A nanobody against a Pseudodesulfovibrio head-tail joining protein

The starting design is a 118-residue nanobody modelled against a head-tail joining protein from Pseudodesulfovibrio. All structures and binding outcomes here are computational estimates, and none has been measured. Residues are numbered sequentially along each chain, without an antibody numbering scheme.

Target: MTLHHTIDRDVLSDLFFRDFGRAVVIDGVTLCVVEREEGAGLDGDGRGGGREGVEIRVWTLFWREADLPAPKVRQRMTVDGQEREVARVESSRGILEVQMWREVC

Starting design: QVQLVESGGGLVQAGGSLRLSCAASRSVGRIAVMGWYRQAPGKQRELVADILGDLKPNYADSVKGRFTIARDNAKNTAYLQMNSLKPEDTAVYYCNARLASSPGKELWGQGTQVTVSS

The nanobody lies across several strands and a glycine-rich loop. Its Ala32 and Val33 in CDR1 and Leu52 in CDR2 rest against target Trp101, while its Asp54 and Asn73 hydrogen-bond to target Gly41 in the loop. Binder Tyr37, Asn96, Arg98 and Glu106 gather around target Arg74. Each mutation is made in the nanobody and judged against the working design, the best one so far.

Lys56Arg, in CDR2, ranks worse. The lysine forms a salt bridge with target Glu90 while lying against the like-charged target Arg88. Arginine keeps the charge in a bulkier group, but the model finds no reliable placement for this design, so its contacts cannot be read.

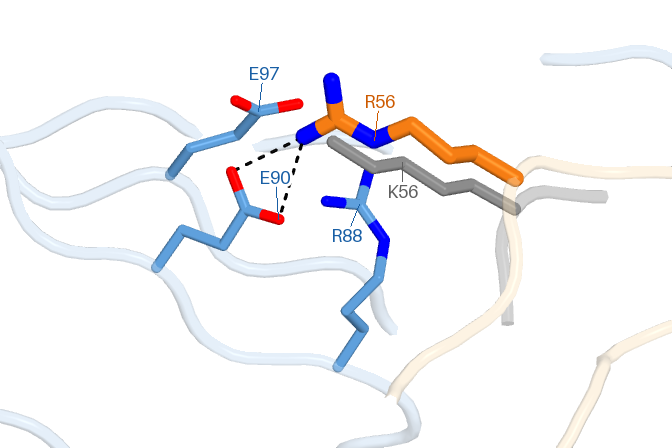
Lys56Arg beside target Arg88, Glu90 and Glu97, with the old side chain gray, the new one orange and target residues blue. In every panel, a dashed line is a polar contact in that particular model; only those that persist from model to model count as bonds in the text.

Ser101Glu, in CDR3, leaves the ranking about the same. Serine sits against target Val54, whereas glutamate only grazes Val54 and Glu103. The added charge is predicted to be tolerated but finds no partner, and serine stays.

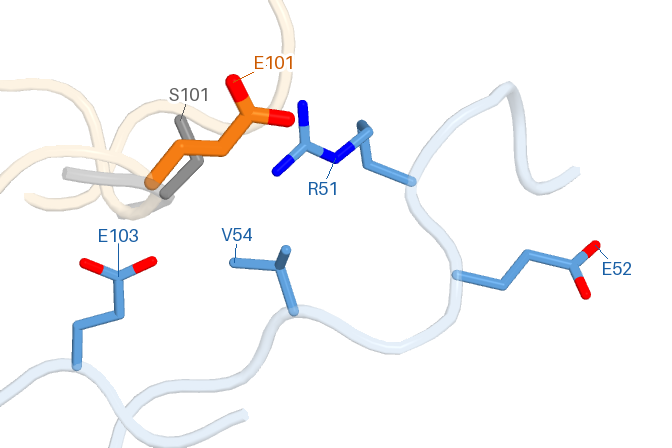
Ser101Glu with target Arg51, Glu52, Val54 and Glu103.

Ser27Arg makes no appreciable difference to the ranking. Neither side chain at this CDR1 position keeps a steady contact with the target, which probably explains the indifference. The mutation is not kept.

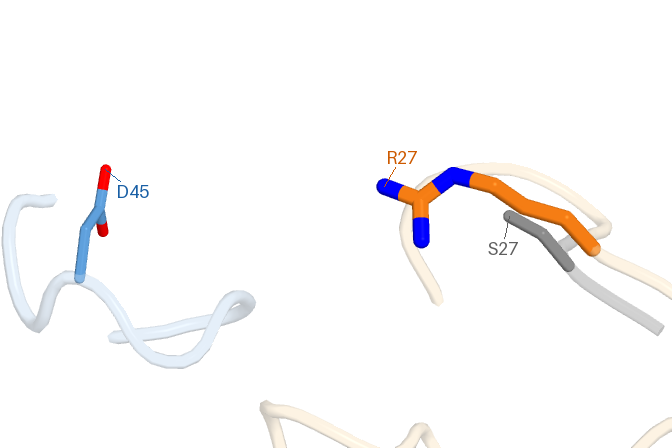
Ser27Arg and target Asp45.

Glu106Asp is predicted to stabilize the complex. Both acids at this CDR3 position form a salt bridge with target Arg74. Aspartate is one methylene shorter and may hold that pairing with less freedom to move, although the contacts alone do not show why it is preferred. Asp106 enters the working design.

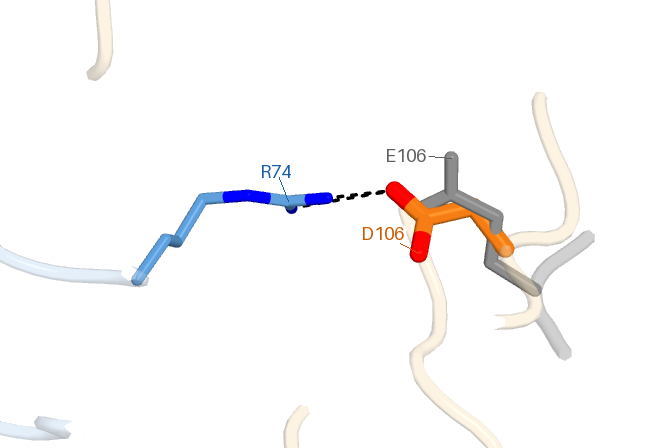
Glu106Asp and target Arg74.

Asn96Gly ranks worse. The asparagine, at the base of CDR3, hydrogen-bonds to target Arg74, and glycine has no side chain with which to do so. New contacts appear elsewhere, from binder Arg30 to target Glu52 and Val54 and from binder Leu52 to target Ile56, but they apparently cannot offset the lost bond or the extra backbone flexibility.

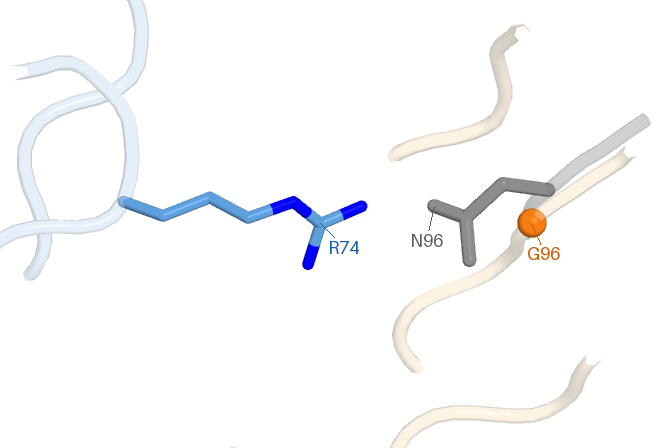
Asn96Gly and target Arg74.

Arg98Lys is predicted to destabilize the complex. This CDR3 arginine forms a salt bridge with target Glu85 and lies against target Arg74 despite their like charges. Lysine retains the bridge and the nearby like charge but loses the packing on Arg74, amid a few contact shifts elsewhere. Flat guanidinium groups can stack on one another, so arginine may supply a shape that lysine lacks.

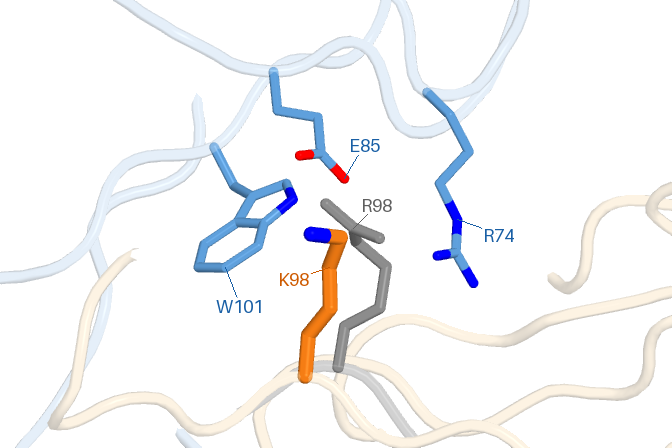
Arg98Lys with target Arg74, Glu85 and Trp101.

Arg98His, at the same position, ranks far worse. No dependable binding arrangement emerges. Histidine is shorter and mostly neutral, so it plausibly replaces neither the salt bridge to target Glu85 nor the packing against target Arg74.

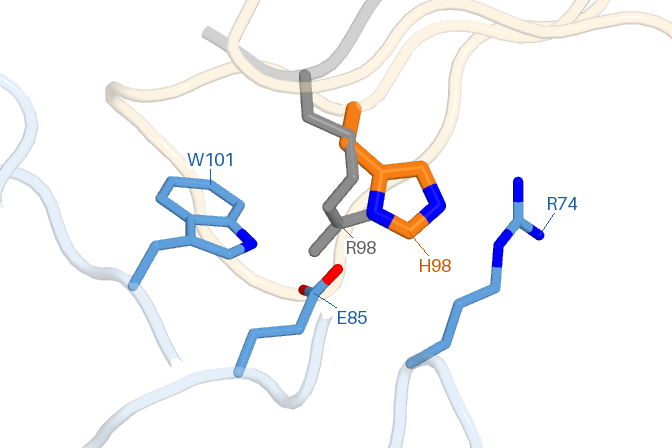
Arg98His with target Arg74, Glu85 and Trp101.

Ser101Arg is predicted to be damaging. The serine's contact with target Val54 disappears, and arginine merely brushes target Glu103 without forming a salt bridge. Glutamate also gave up close contact with Val54 and was tolerated, so that loss alone does not explain the result.

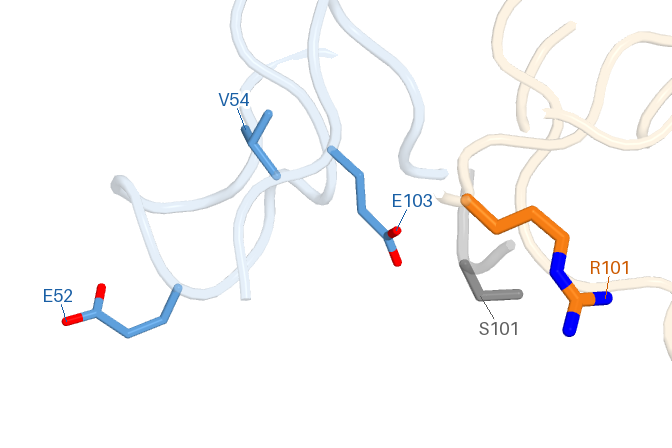
Ser101Arg with target Glu52, Val54 and Glu103.

With Ala100Leu, also in CDR3, the design ranks worse. Alanine lightly touches target Leu42, Val54, Ile56, Trp101 and Glu103, while leucine presses on Ile56 and Glu103. Some neighboring contacts are gained, but binder Arg30, Leu52 and Arg98 lose their packing on target Leu42, Gln99 and Arg74, respectively. The larger side chain seems to displace its surroundings instead of simply filling a gap.

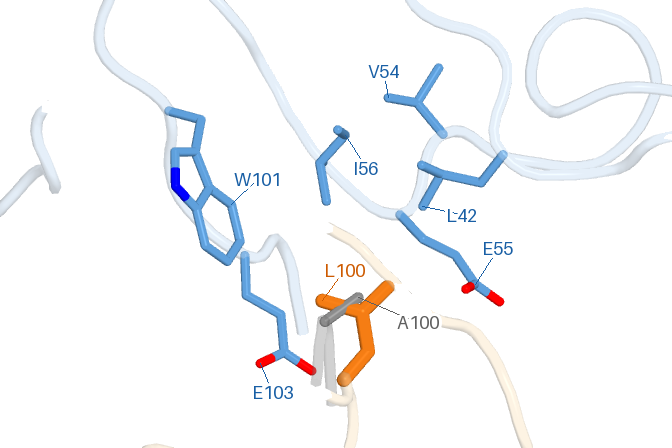
Ala100Leu among target Leu42, Val54, Glu55, Ile56, Trp101 and Glu103.

Leu99Arg is predicted to destabilize the complex. Both residues make only glancing contact with target Trp101, so the interface offers no explanation. The leucine may instead help to shape CDR3.

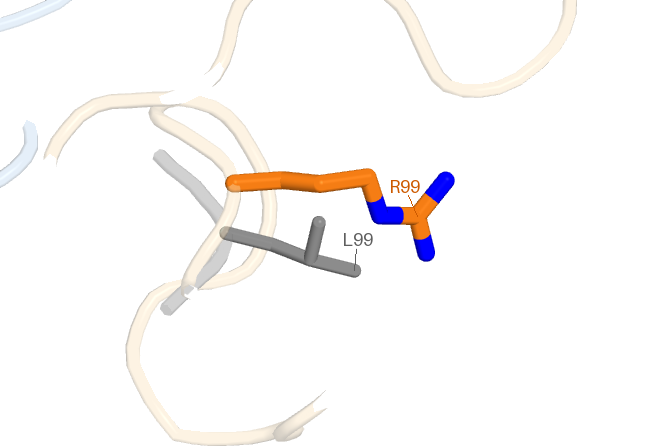
Leu99Arg, with no target residue near enough to be drawn.

Asp54Asn, in CDR2, ranks worse. Aspartate nestles against target Gly41 and hydrogen-bonds to its backbone, with one bond running between the two main chains. Asparagine only skims target Ala40 and Gly41, and binder Asn73 loses its own bond to Gly41. A glycine-rich loop offers mainly backbone groups, and a carboxylate, a stronger acceptor than an amide, may be better at holding them in place.

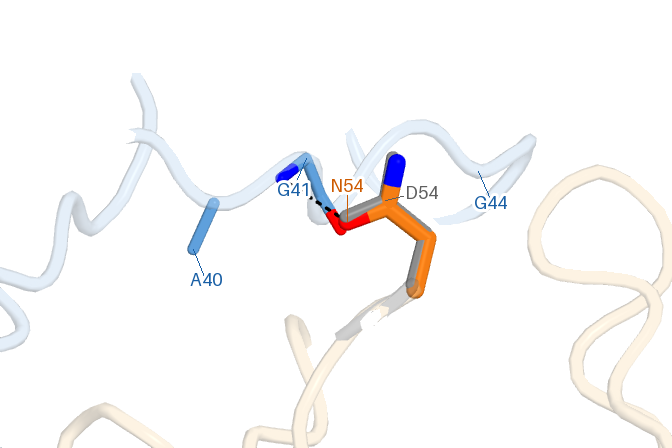
Asp54Asn with target Ala40, Gly41 and Gly44.

Lys56Arg, now made in the presence of Asp106, again ranks worse. This time the contacts can be read: arginine keeps both the salt bridge to target Glu90 and the proximity to target Arg88, and binder Leu52 gains contact with target Ile56. Nothing in these contacts clearly accounts for the decline.

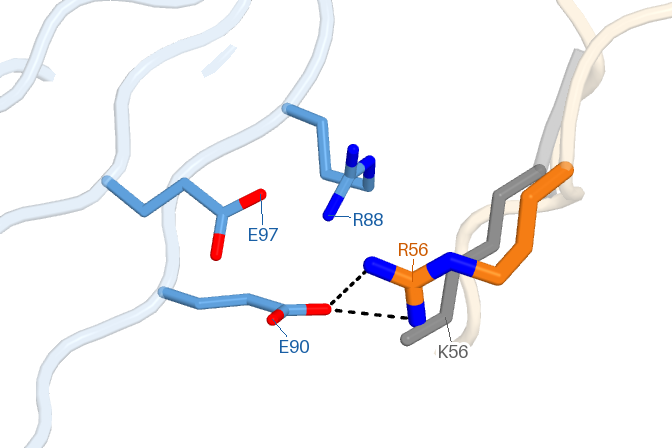
Lys56Arg with target Arg88, Glu90 and Glu97.

Val33Ile, in CDR1, is predicted to be advantageous. Valine rests on target Trp101, whereas isoleucine makes light contact with target Arg74, Ala87 and Trp101. Elsewhere, binder Arg30 gains packing and a hydrogen bond to the backbone of target Val54, and binder Leu52 reaches target Ile56, while binder Asn73 loses its bond to target Gly41. The extra methyl group may reseat the nanobody, though similar gains also appeared in designs that ranked worse. Ile33 joins Asp106 in the working design.

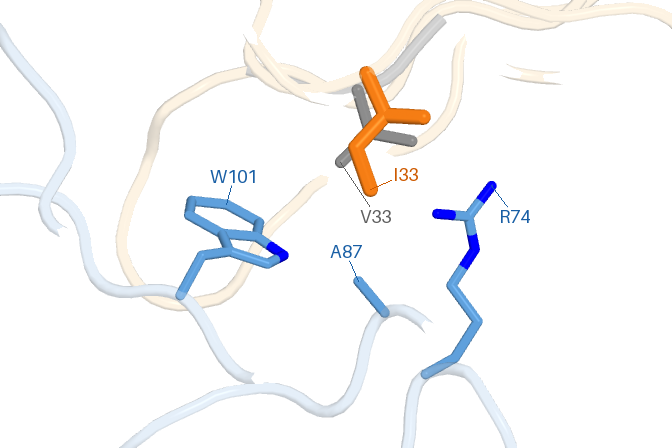
Val33Ile with target Arg74, Ala87 and Trp101.

Ala32Glu, next door, ranks far worse. Alanine fits against target Trp101, and with glutamate the model cannot settle on a trustworthy complex. A long, charged side chain probably suits this largely nonpolar spot poorly, since burying a carboxylate means stripping away its water.

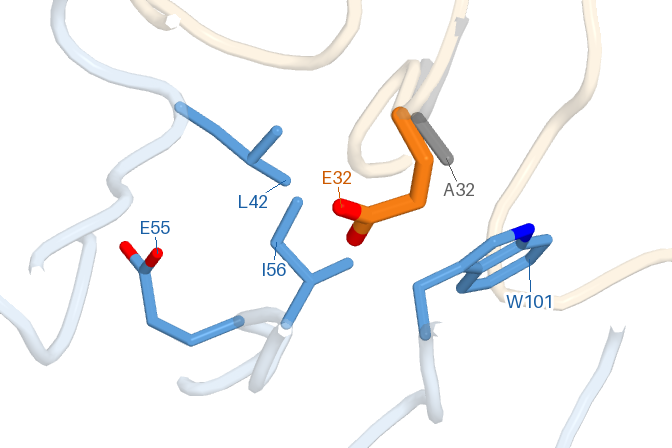
Ala32Glu, laid onto the earlier design's pose, with target Leu42, Glu55, Ile56 and Trp101.

Ser101Asn is predicted to be severely damaging. In the current working design, serine has only slight contact with target Trp101 and Glu103. Asparagine has similarly slight contact with target Val54 and Glu103, and binder Pro103 comes away from target Arg76. These small changes do not explain so large a drop, though a shift in the CDR3 loop might contribute.

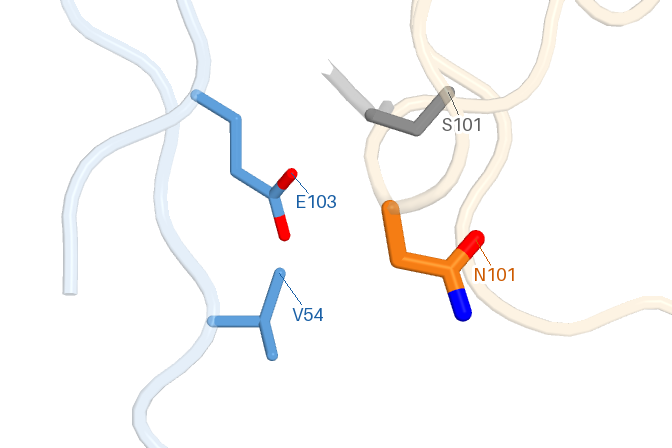
Ser101Asn with target Val54 and Glu103.

Arg98His, repeated with Ile33 and Asp106 in place, once more ranks far worse. The arginine still bridges to target Glu85 and lies against target Arg74, while the histidine design again has no credible placement. Its charge and reach appear to matter in both backgrounds.

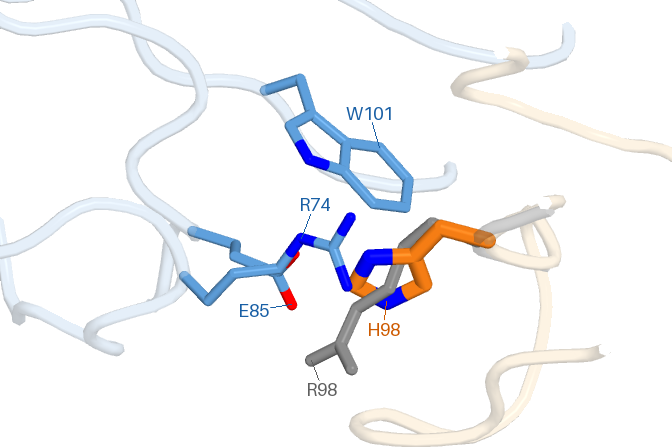
Arg98His with target Arg74, Glu85 and Trp101.

The best design overall carries Val33Ile and Glu106Asp. It ranks far better than the start, and its interface is predicted with moderate confidence.

Final design: QVQLVESGGGLVQAGGSLRLSCAASRSVGRIAIMGWYRQAPGKQRELVADILGDLKPNYADSVKGRFTIARDNAKNTAYLQMNSLKPEDTAVYYCNARLASSPGKDLWGQGTQVTVSS

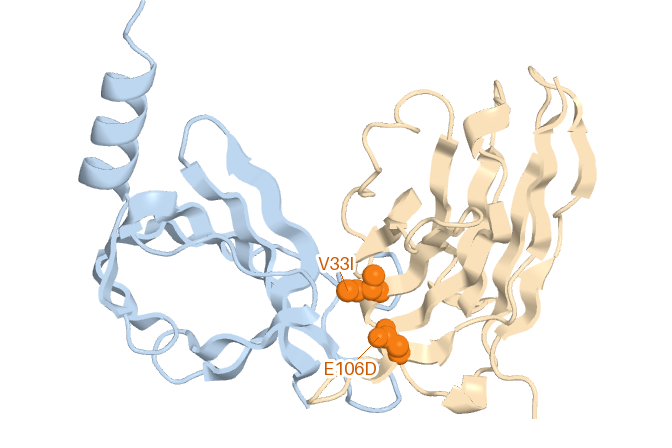
The final complex, with the target pale blue, the binder pale orange and the side chains that differ from the start shown as orange spheres.

The predictions favor a binder that serves three parts of this target. At target Arg74 and Glu85, they favor a short acid at binder position 106, a hydrogen-bonding asparagine at 96 and arginine at 98, where neither lysine nor histidine substitutes. Around target Trp101, Ile56 and Val58, they favor nonpolar side chains of closely matched size: alanine at binder positions 32 and 100 and isoleucine at 33, alongside Leu52, which packs on all three but was never varied. At the glycine-rich loop, they favor binder Asp54 bonding to the backbone of target Gly41.

The changes predicted to be damaging include an acid at binder position 32, leucine at 100, and the loss of the hydrogen bonds at 54 or 96. Lys56, Leu99 and Ser101 are also best left in place, for reasons the contacts do not make clear. Adding arginine never improves the ranking at the positions tried, despite the target's many acidic residues. The predicted gains come from adjusting a side chain by a single carbon while preserving its chemistry.